The starting design is a nanobody (VHH) modelled against a bacterial winged helix-turn-helix transcriptional regulator.

Starting design: QLQLVESGGGLVQAGGSMRLSCAASRNIYNFLMGWHRQAPGKQRELVAKIVSALTNYADSVKGRFTISRDNTKNTVYLQMNSLKVEDTAVYYCAAENLARGEIYWGQGTQVTVSS

Target: MEDVRRLKAGIFQALAHPTRLAILELLGEGELPVGAILERLGIEQANASQHLSTLRARRVVSNRKEANQVFYSVRDPLLLEVLDIMRRYAKAHLEEDVALLQELKAEVGSRSSARRRALGGRRRRVIRTPARRAPAARGKT

A model of the two together, with the target as the first chain:
């Protein structure tokens, strides 16, 4: 039980960087040589090497050499499905968070006039879709 | 861009077997591949899907249909056994780009099961 938790945590730690997520998105369509990764992300070789090493250490990506090039690929596309679920989760909650932030901005602006109507705007929340298939991405199509 | 071309459909007797193929225009290893079907007057439904080594099937076809793929040929298959009249539908190959959330569809192939 604890070994599985440590394994999962290590994998999530490898994913916890915007550049590493961007690398995985590029690799989602197939294998790429390091040079293409550098070019498409506009990052320097030392930076890319550090991130690729981090991803490889947790076996999120694998590499192979051919001639003078090193190619990287996603080791198992199941991880891409995890990232897809996280994207759908983040999108749904971002929309909710933006709505909340807009209410808070209106409340802060109204506090300079000493009003108290912030509570009235908070009524919409009957909806929570724990229901799996985050309705957004999954459509079963 | 990803193009999908289905083949192998046609007319078959109930109880018979048929194998559908879906040829992809590029490597499909990282894609979630699936077969869907749409019977007349009904909504399109997932029949089977495969990603990595994991497969999933609709209850109505479980035990009778098998999805598989050959990544070296960029091809996905649907082996359909013990066919029933209610399996009559247009069958569509689908590929989902899990990194971008885009879904690509083939044109479909008709499967008709006669009694």
């Amino acid at each position: 039980m604890e070994d599985v938790r440590r394994l999962k945590a290590g994998i999530f730690q490898a994913l916890a960087h915007p550049t590493r997520l961007a690398i995985l998105e590029l690799l989602g369509e197939g294998e790429l040589p390091v040079g293409a990764i550098l070019e498409r992300l506009g990052i320097e070789q030392a930076n890319a090497s550090q991130h690729l090493s981090t991803l490889r250490a947790r076996r999120v990506v694998s590499n192979r050499k051919e001639a003078n090039q090193v190619f990287y690929s996603v080791r198992d596309p199941l991880l891409l499905e995890v990232l897809d679920i996280m994207r759908r989760y983040a999108k749904a909650h971002l929309e909710e968070d933006v709505a909340l932030l807009q209410e808070l901005k209106a409340e802060v602006g109204s506090r300079s006039s000493a009003r108290r109507r912030a509570l009235g705007g908070r009524r919409r929340r009957v909806i929570r879709t724990p229901a799996r298939r985050a309705p957004a991405a999954r459509g079963k199509t | 861009q990803l193009q999908l071309v289905e083949s192998g459909g046609g007319l078959v007797q109930a109880g018979g077997s048929m194998r559908l193929s879906c040829a992809a225009s590029r490597n499909i290893y990282n894609f979630l591949m699936g077969w869907h079907r749409q019977a007349p007057g009904k909504q399109r439904e997932l029949v089977a899907k495969i990603v990595s080594a994991l497969t999933n099937y609709a209850d109505s076809v479980k035990g009778r249909f098998t999805i598989s793929r050959d990544n070296t040929k960029n091809t996905v298959y649907l082996q359909m056994n013990s066919l029933k009249v209610e399996d009559t539908a247009v069958y569509y190959c689908a590929a989902e780009n899990l990194a971008r959330g885009e879904i690509y569809w083939g044109q479909g192939t008709q499967v008709t099961v006669s009694s």

Every structure and outcome here is computed, and none has experimental confirmation. Numbering runs sequentially along each chain, not by an antibody scheme.

The binder sits on the target through its CDR loops. In CDR1, R26 forms a salt bridge with target E29, while Y29 and N30 hydrogen-bond to the target backbone. In CDR2, V51, S52 and L54 cover target P77 and L78. In CDR3, N97 and R100 engage target E29, L98 lies against target L80 and E81, and A99 meets target E25. Each step edits the incumbent, the best design so far.

## Step 1: Y29→R

Q: Is it true that Y29→R, in CDR1, leaves binding unaffected?

A: No, predicted binding rises, and the variant becomes the incumbent. Tyrosine rests on target P77 and hydrogen-bonds to the backbone of target R75. Arginine gives up that packing but bonds to the backbone of target V74 as well as R75. Its long, donor-rich side chain probably suits this exposed backbone.

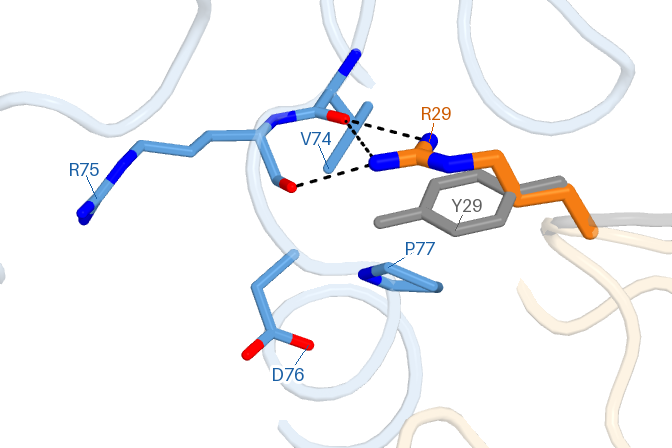
Y29→R with the old side chain in gray, the new one in orange, and target V74, R75, D76 and P77 in blue. The close-ups each come from a single predicted structure, whose polar contacts are dashed; the text goes by what most predictions agree on, which may be fewer bonds.

## Step 2: A99→L

Q: How would you characterise the effect of A99→L, in CDR3?

A: Very unfavourable: predicted binding suffers badly, and the incumbent stays. Alanine sits against target E25, but the leucine variant cannot be placed reliably. There are therefore no new contacts to explain why leucine fails in this setting.

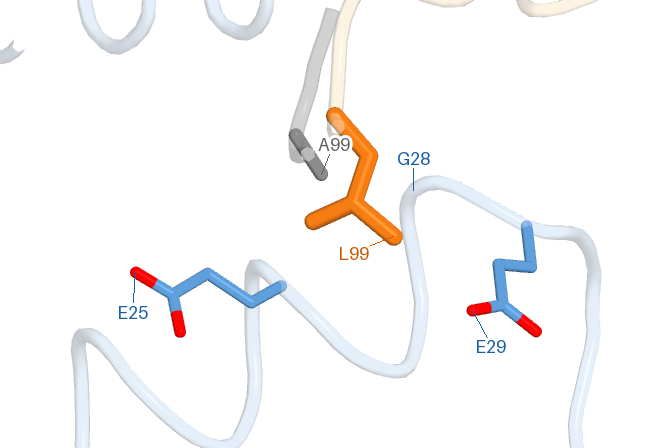
A99→L beside target E25, G28 and E29.

## Step 3: V51→W

Q: Would you expect V51→W, in CDR2, to destabilise the complex?

A: Yes, the modelled complex is strongly destabilised, so valine stays. Valine covers target P77 and L78, whereas tryptophan keeps P77, leaves L78 and hydrogen-bonds to target E81. The binder shifts, bringing its F31 and Y104 onto target E29 but breaking the bonds from R29 to target V74 and from S52 to target D76. The large ring seems to fit only by displacing its neighbours.

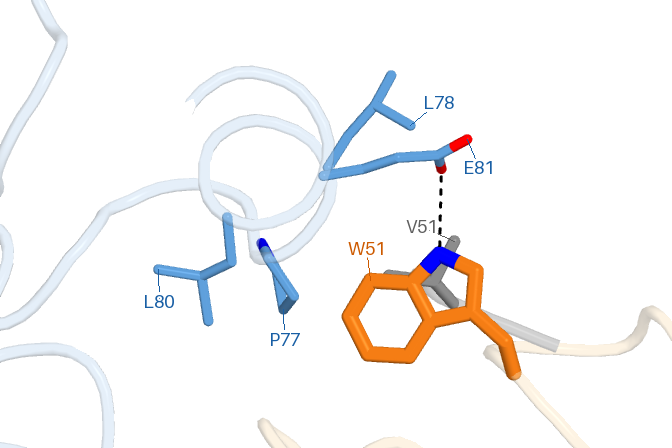
V51→W beside target P77, L78, L80 and E81.

## Step 4: R26→N/R29→M/G101→D

Q: Any binding penalty from R26→N/R29→M/G101→D, across CDR1 and CDR3?

A: Yes, a large predicted penalty, and the edits are dropped. N26 loses arginine's salt bridge and backbone bond to target E29. M29 cannot make arginine's hydrogen bonds and merely grazes target P77. D101 presses on target R87, which glycine only brushes, but puts negative charge near target D84. Any of these could contribute.

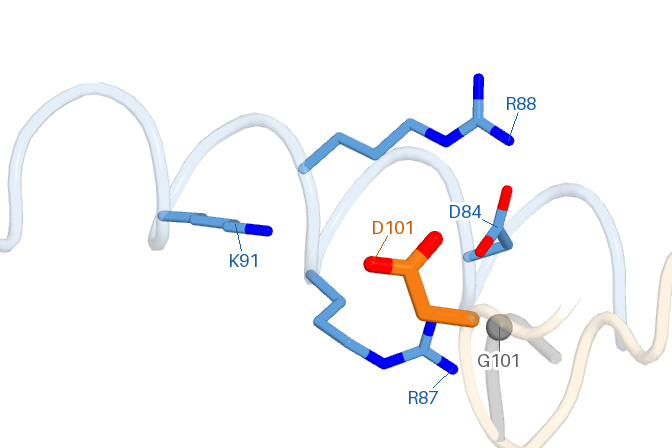
G101→D beside target D84, R87, R88 and K91.

## Step 5: R26→N/N30→M/R100→N

Q: Is it true that R26→N/N30→M/R100→N, in the same loops, makes no difference to binding?

A: No, predicted binding drops sharply, and the incumbent stands. N26 again lets go of target E29. M30 packs against target G28, V74 and P77 but forfeits asparagine's bond to the backbone of target L27. Position 100 loses a faint contact with target E29. Lost polar contacts in CDR1 are a plausible cause, though no edit is isolated.

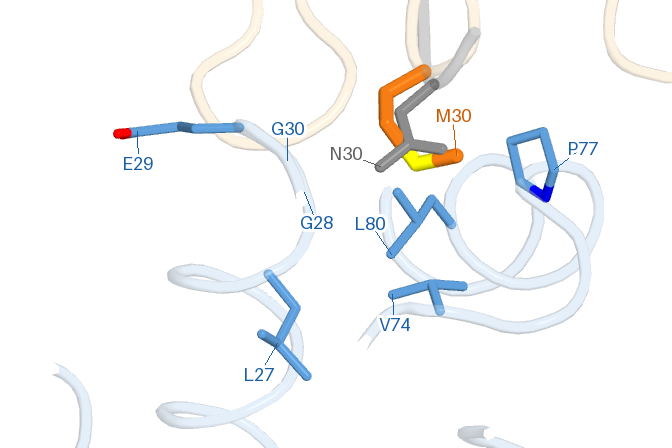
N30→M among target L27, G28, V74, P77 and L80.

## Step 6: V51→I

Q: How would you characterise the effect of V51→I?

A: Neutral: predicted binding is about the same, and the incumbent keeps valine. Isoleucine covers target P77 and L78 just as valine does, and binder R29 gains packing against P77. There appears to be room for an extra carbon, with no clear reward.

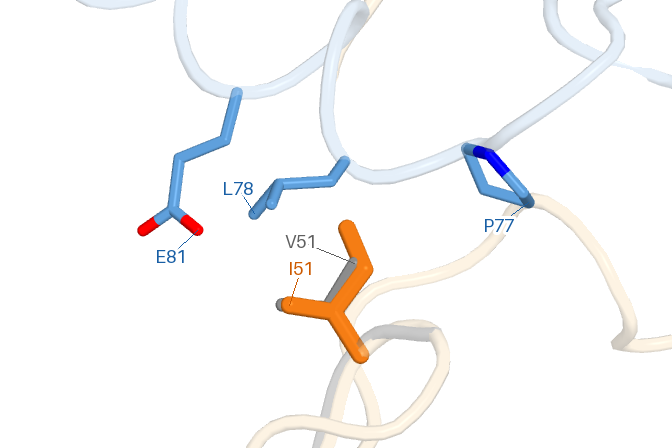
V51→I beside target P77, L78 and E81, with the old binder laid onto the new pose.

## Step 7: V51→F

Q: Would you expect V51→F to destabilise the complex?

A: Yes, the complex is predicted to weaken, so the edit is dropped. Phenylalanine still covers target P77 and L78, and binder F31 and Y104 reach target E29. However, S52 loses its bond to target D76, and L54 leaves target L78. As with tryptophan, aromatic bulk seems to unsettle the rest of CDR2.

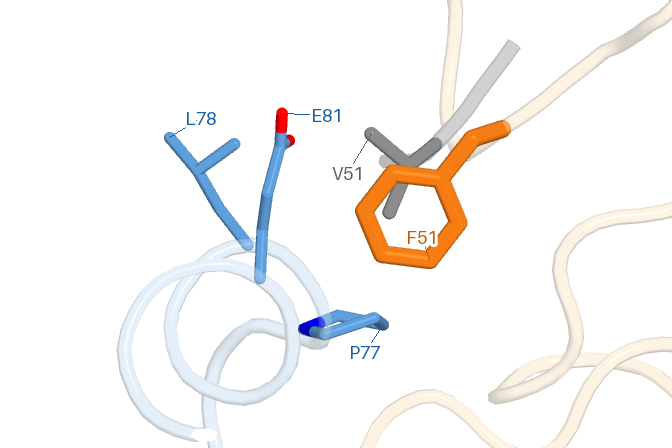
V51→F beside target P77, L78 and E81.

## Step 8: G101→L

Q: Any binding penalty from G101→L, in CDR3?

A: Yes, a predicted penalty, so glycine stays. Glycine only skims target D84 and R87, while leucine packs against R87. That added contact does not explain the decline. Perhaps the loop depends on glycine's backbone freedom.

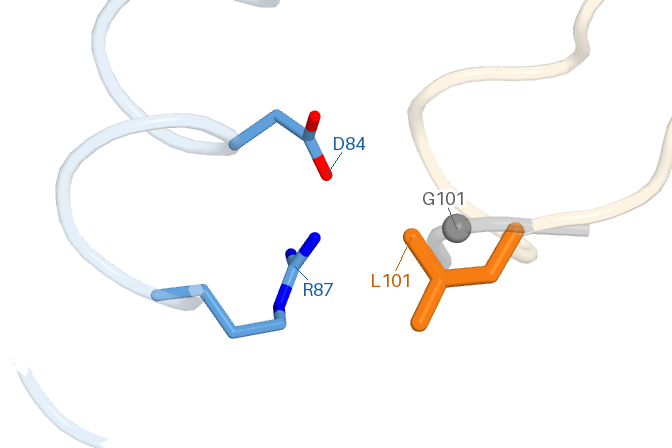
G101→L beside target D84 and R87.

## Step 9: V51→I/N97→L/A99→L

Q: Is it true that V51→I/N97→L/A99→L, across CDR2 and CDR3, leaves binding unaffected?

A: No, predicted binding rises, and all three edits enter the incumbent. I51 adds target E81 to its packing on P77 and L78. L97 trades a hydrogen bond to target E29 for packing against it. L99 keeps target E25, reaches target L83 and D84, and bonds to D84 through its backbone. Elsewhere, R29 settles on target P77 and R100 on target E29, while N30 loses its packing on target G28.

Alone, V51→I is neutral and A99→L is very damaging, so context matters. L97 may let the loop seat L99 against the target helices, but N97→L is not tested alone, and the credit belongs to the combination.

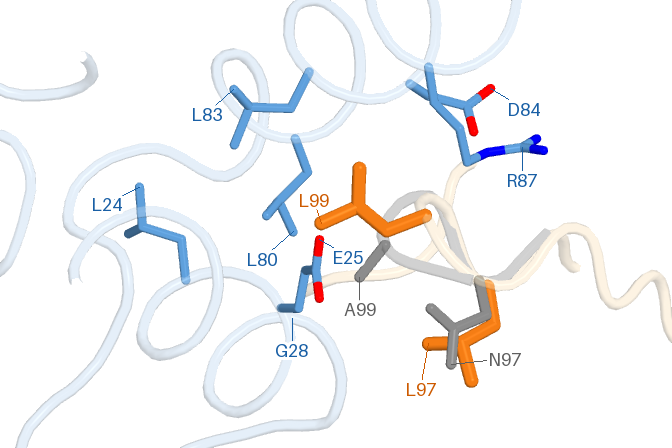
N97→L/A99→L among target E25, G28, L80, L83, D84 and R87.

## Step 10: E102→K

Q: How would you characterise the effect of E102→K, in CDR3?

A: Neutral: computed binding is essentially unaltered, and glutamate stays. Neither side chain holds a lasting contact with the target, which probably explains why reversing the charge matters so little. Binder R100 loses its packing on target E29 and nears the like-charged target R40, without evident cost.

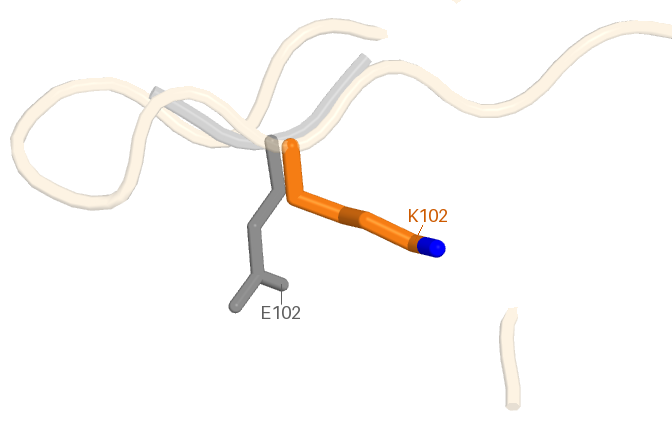
E102→K, with no target residue close enough to be drawn.

## Step 11: S52→T

Q: Would you expect S52→T, in CDR2, to destabilise the complex?

A: Yes, the modelled complex is less stable, so serine stays. Serine hydrogen-bonds to target D76 and packs against target L78. Threonine also has a hydroxyl, yet only brushes target D76, P77 and L78, and binder R100 loses its packing on target E29. The added methyl may keep the hydroxyl from lining up.

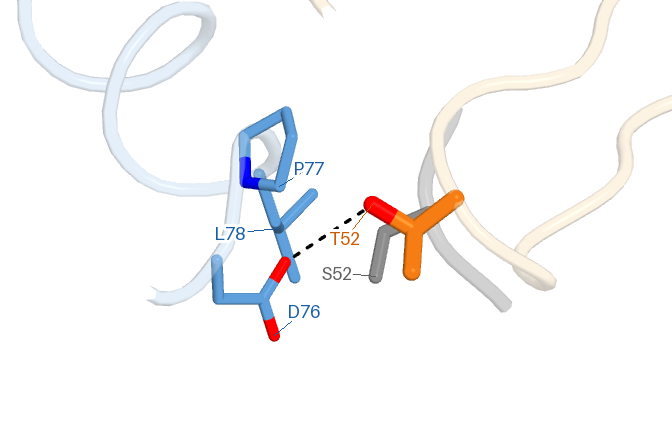
S52→T beside target D76, P77 and L78.

## Step 12: L98→F/L99→I/G101→N

Q: Any binding penalty from L98→F/L99→I/G101→N, all in CDR3?

A: Yes, a penalty is predicted, and the incumbent stands. F98 keeps leucine's contacts with target L80, E81 and D84. I99 lies against target E25 and G28, losing L83 and D84, and N101 only grazes target R138. Isoleucine's branch near the backbone may fit poorly, though losing glycine could also matter.

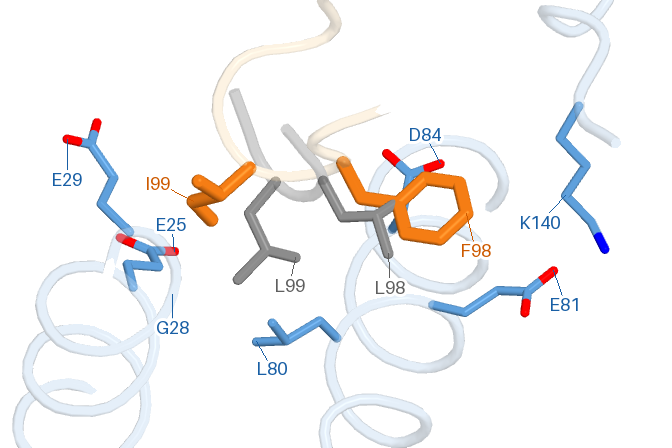
L98→F/L99→I among target E25, G28, E29, L80, E81 and D84.

## Step 13: L99→W

Q: Is it true that L99→W leaves binding unaffected?

A: No, predicted binding drops, and leucine stays. Tryptophan rests on target E25, G28 and E29 rather than reaching L83 and D84, and its backbone bond moves from target D84 to R87. Binder I51 also loses target L78, and L98 loses target L80. The ring is probably too large for leucine's seat.

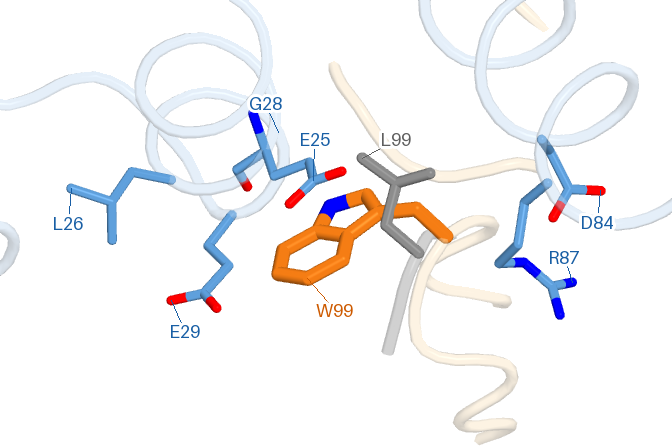
L99→W near target E25, G28, E29, D84 and R87, with the old binder laid onto the new pose.

## Step 14: L97→M

Q: How would you characterise the effect of L97→M?

A: Neutral: expected binding hardly changes, and the incumbent keeps leucine. Leucine packs against target E29, while methionine makes only glancing contact. Close packing here therefore seems dispensable, at least between these similarly sized nonpolar residues.

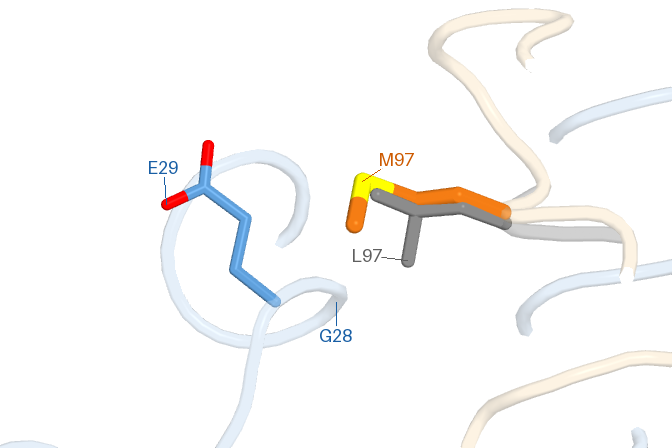
L97→M beside target G28 and E29.

## Step 15: R29→Y/L99→K/R100→K

Q: Would you expect R29→Y/L99→K/R100→K to destabilise the complex?

A: Yes, severe destabilisation is predicted, and the edits are dropped. In the incumbent, R29 bonds to the backbone of target V74 and R75, L99 packs against target E25, L83 and D84, and R100 forms a salt bridge with target E29. The variant has no reliable placement, so its contacts cannot assign blame. Undoing step 1 and putting a charge in leucine's seat are both plausible costs.

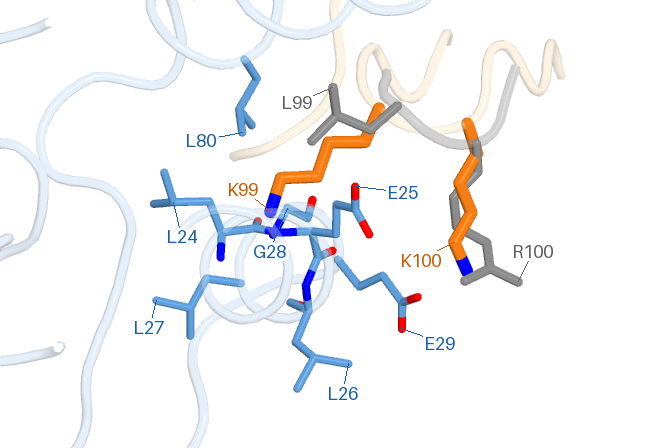
L99→K/R100→K near target L24, E25, G28, E29 and L80, with the variant laid onto the earlier design's pose.

## Step 16: L32→K

Q: Any binding penalty from L32→K, in CDR1?

A: None; the prediction is a bonus, and the variant becomes the incumbent. Leucine scarcely reaches target E81, whereas lysine packs along it and forms a salt bridge. The gain probably comes from placing a positive charge within reach of this acidic helix residue.

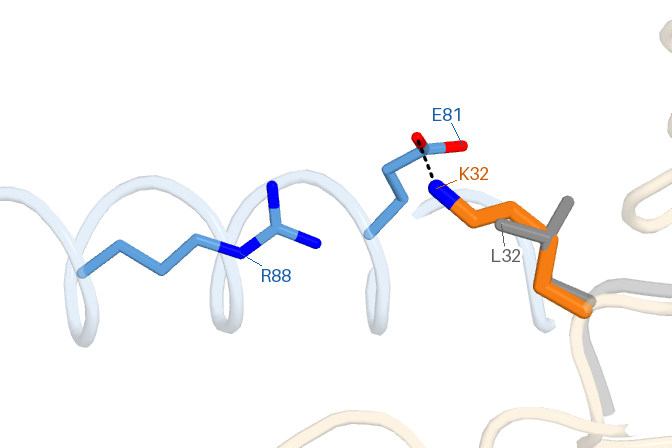
L32→K beside target E81 and R88.

## What the target wants

The best design overall carries Y29→R/L32→K/V51→I/N97→L/A99→L. Its predicted binding is far better than that of the start, though the modelled interface is only moderately confident.

Final design: QLQLVESGGGLVQAGGSMRLSCAASRNIRNFKMGWHRQAPGKQRELVAKIISALTNYADSVKGRFTISRDNTKNTVYLQMNSLKVEDTAVYYCAAELLLRGEIYWGQGTQVTVSS

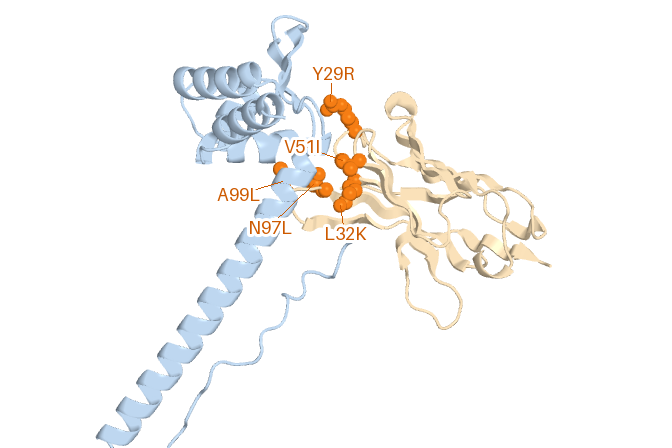
The whole final complex, with the target in pale blue, the binder in pale orange and side chains that differ from the start as orange spheres.

The predictions favour positive charges and hydrogen-bond donors aimed at specific partners on this acidic site. Binder K32 pairs with target E81, and R100 with target E29. Binder R26, R29 and N30 hold the target backbone, and a small serine at 52 bonds to target D76.

They also favour medium-sized aliphatic side chains for packing: valine or isoleucine at 51 over target P77 and L78, and leucines at 98 and 99 along the target helix from L80 to D84. Leucine at 99 succeeds only in designs that also carry I51 and leucine or methionine at 97.

The predictions argue against aromatic bulk at binder positions 51 and 99, threonine at 52, and replacing G101. Combinations that strip CDR1 of its hydrogen bonds to the target backbone are also best avoided.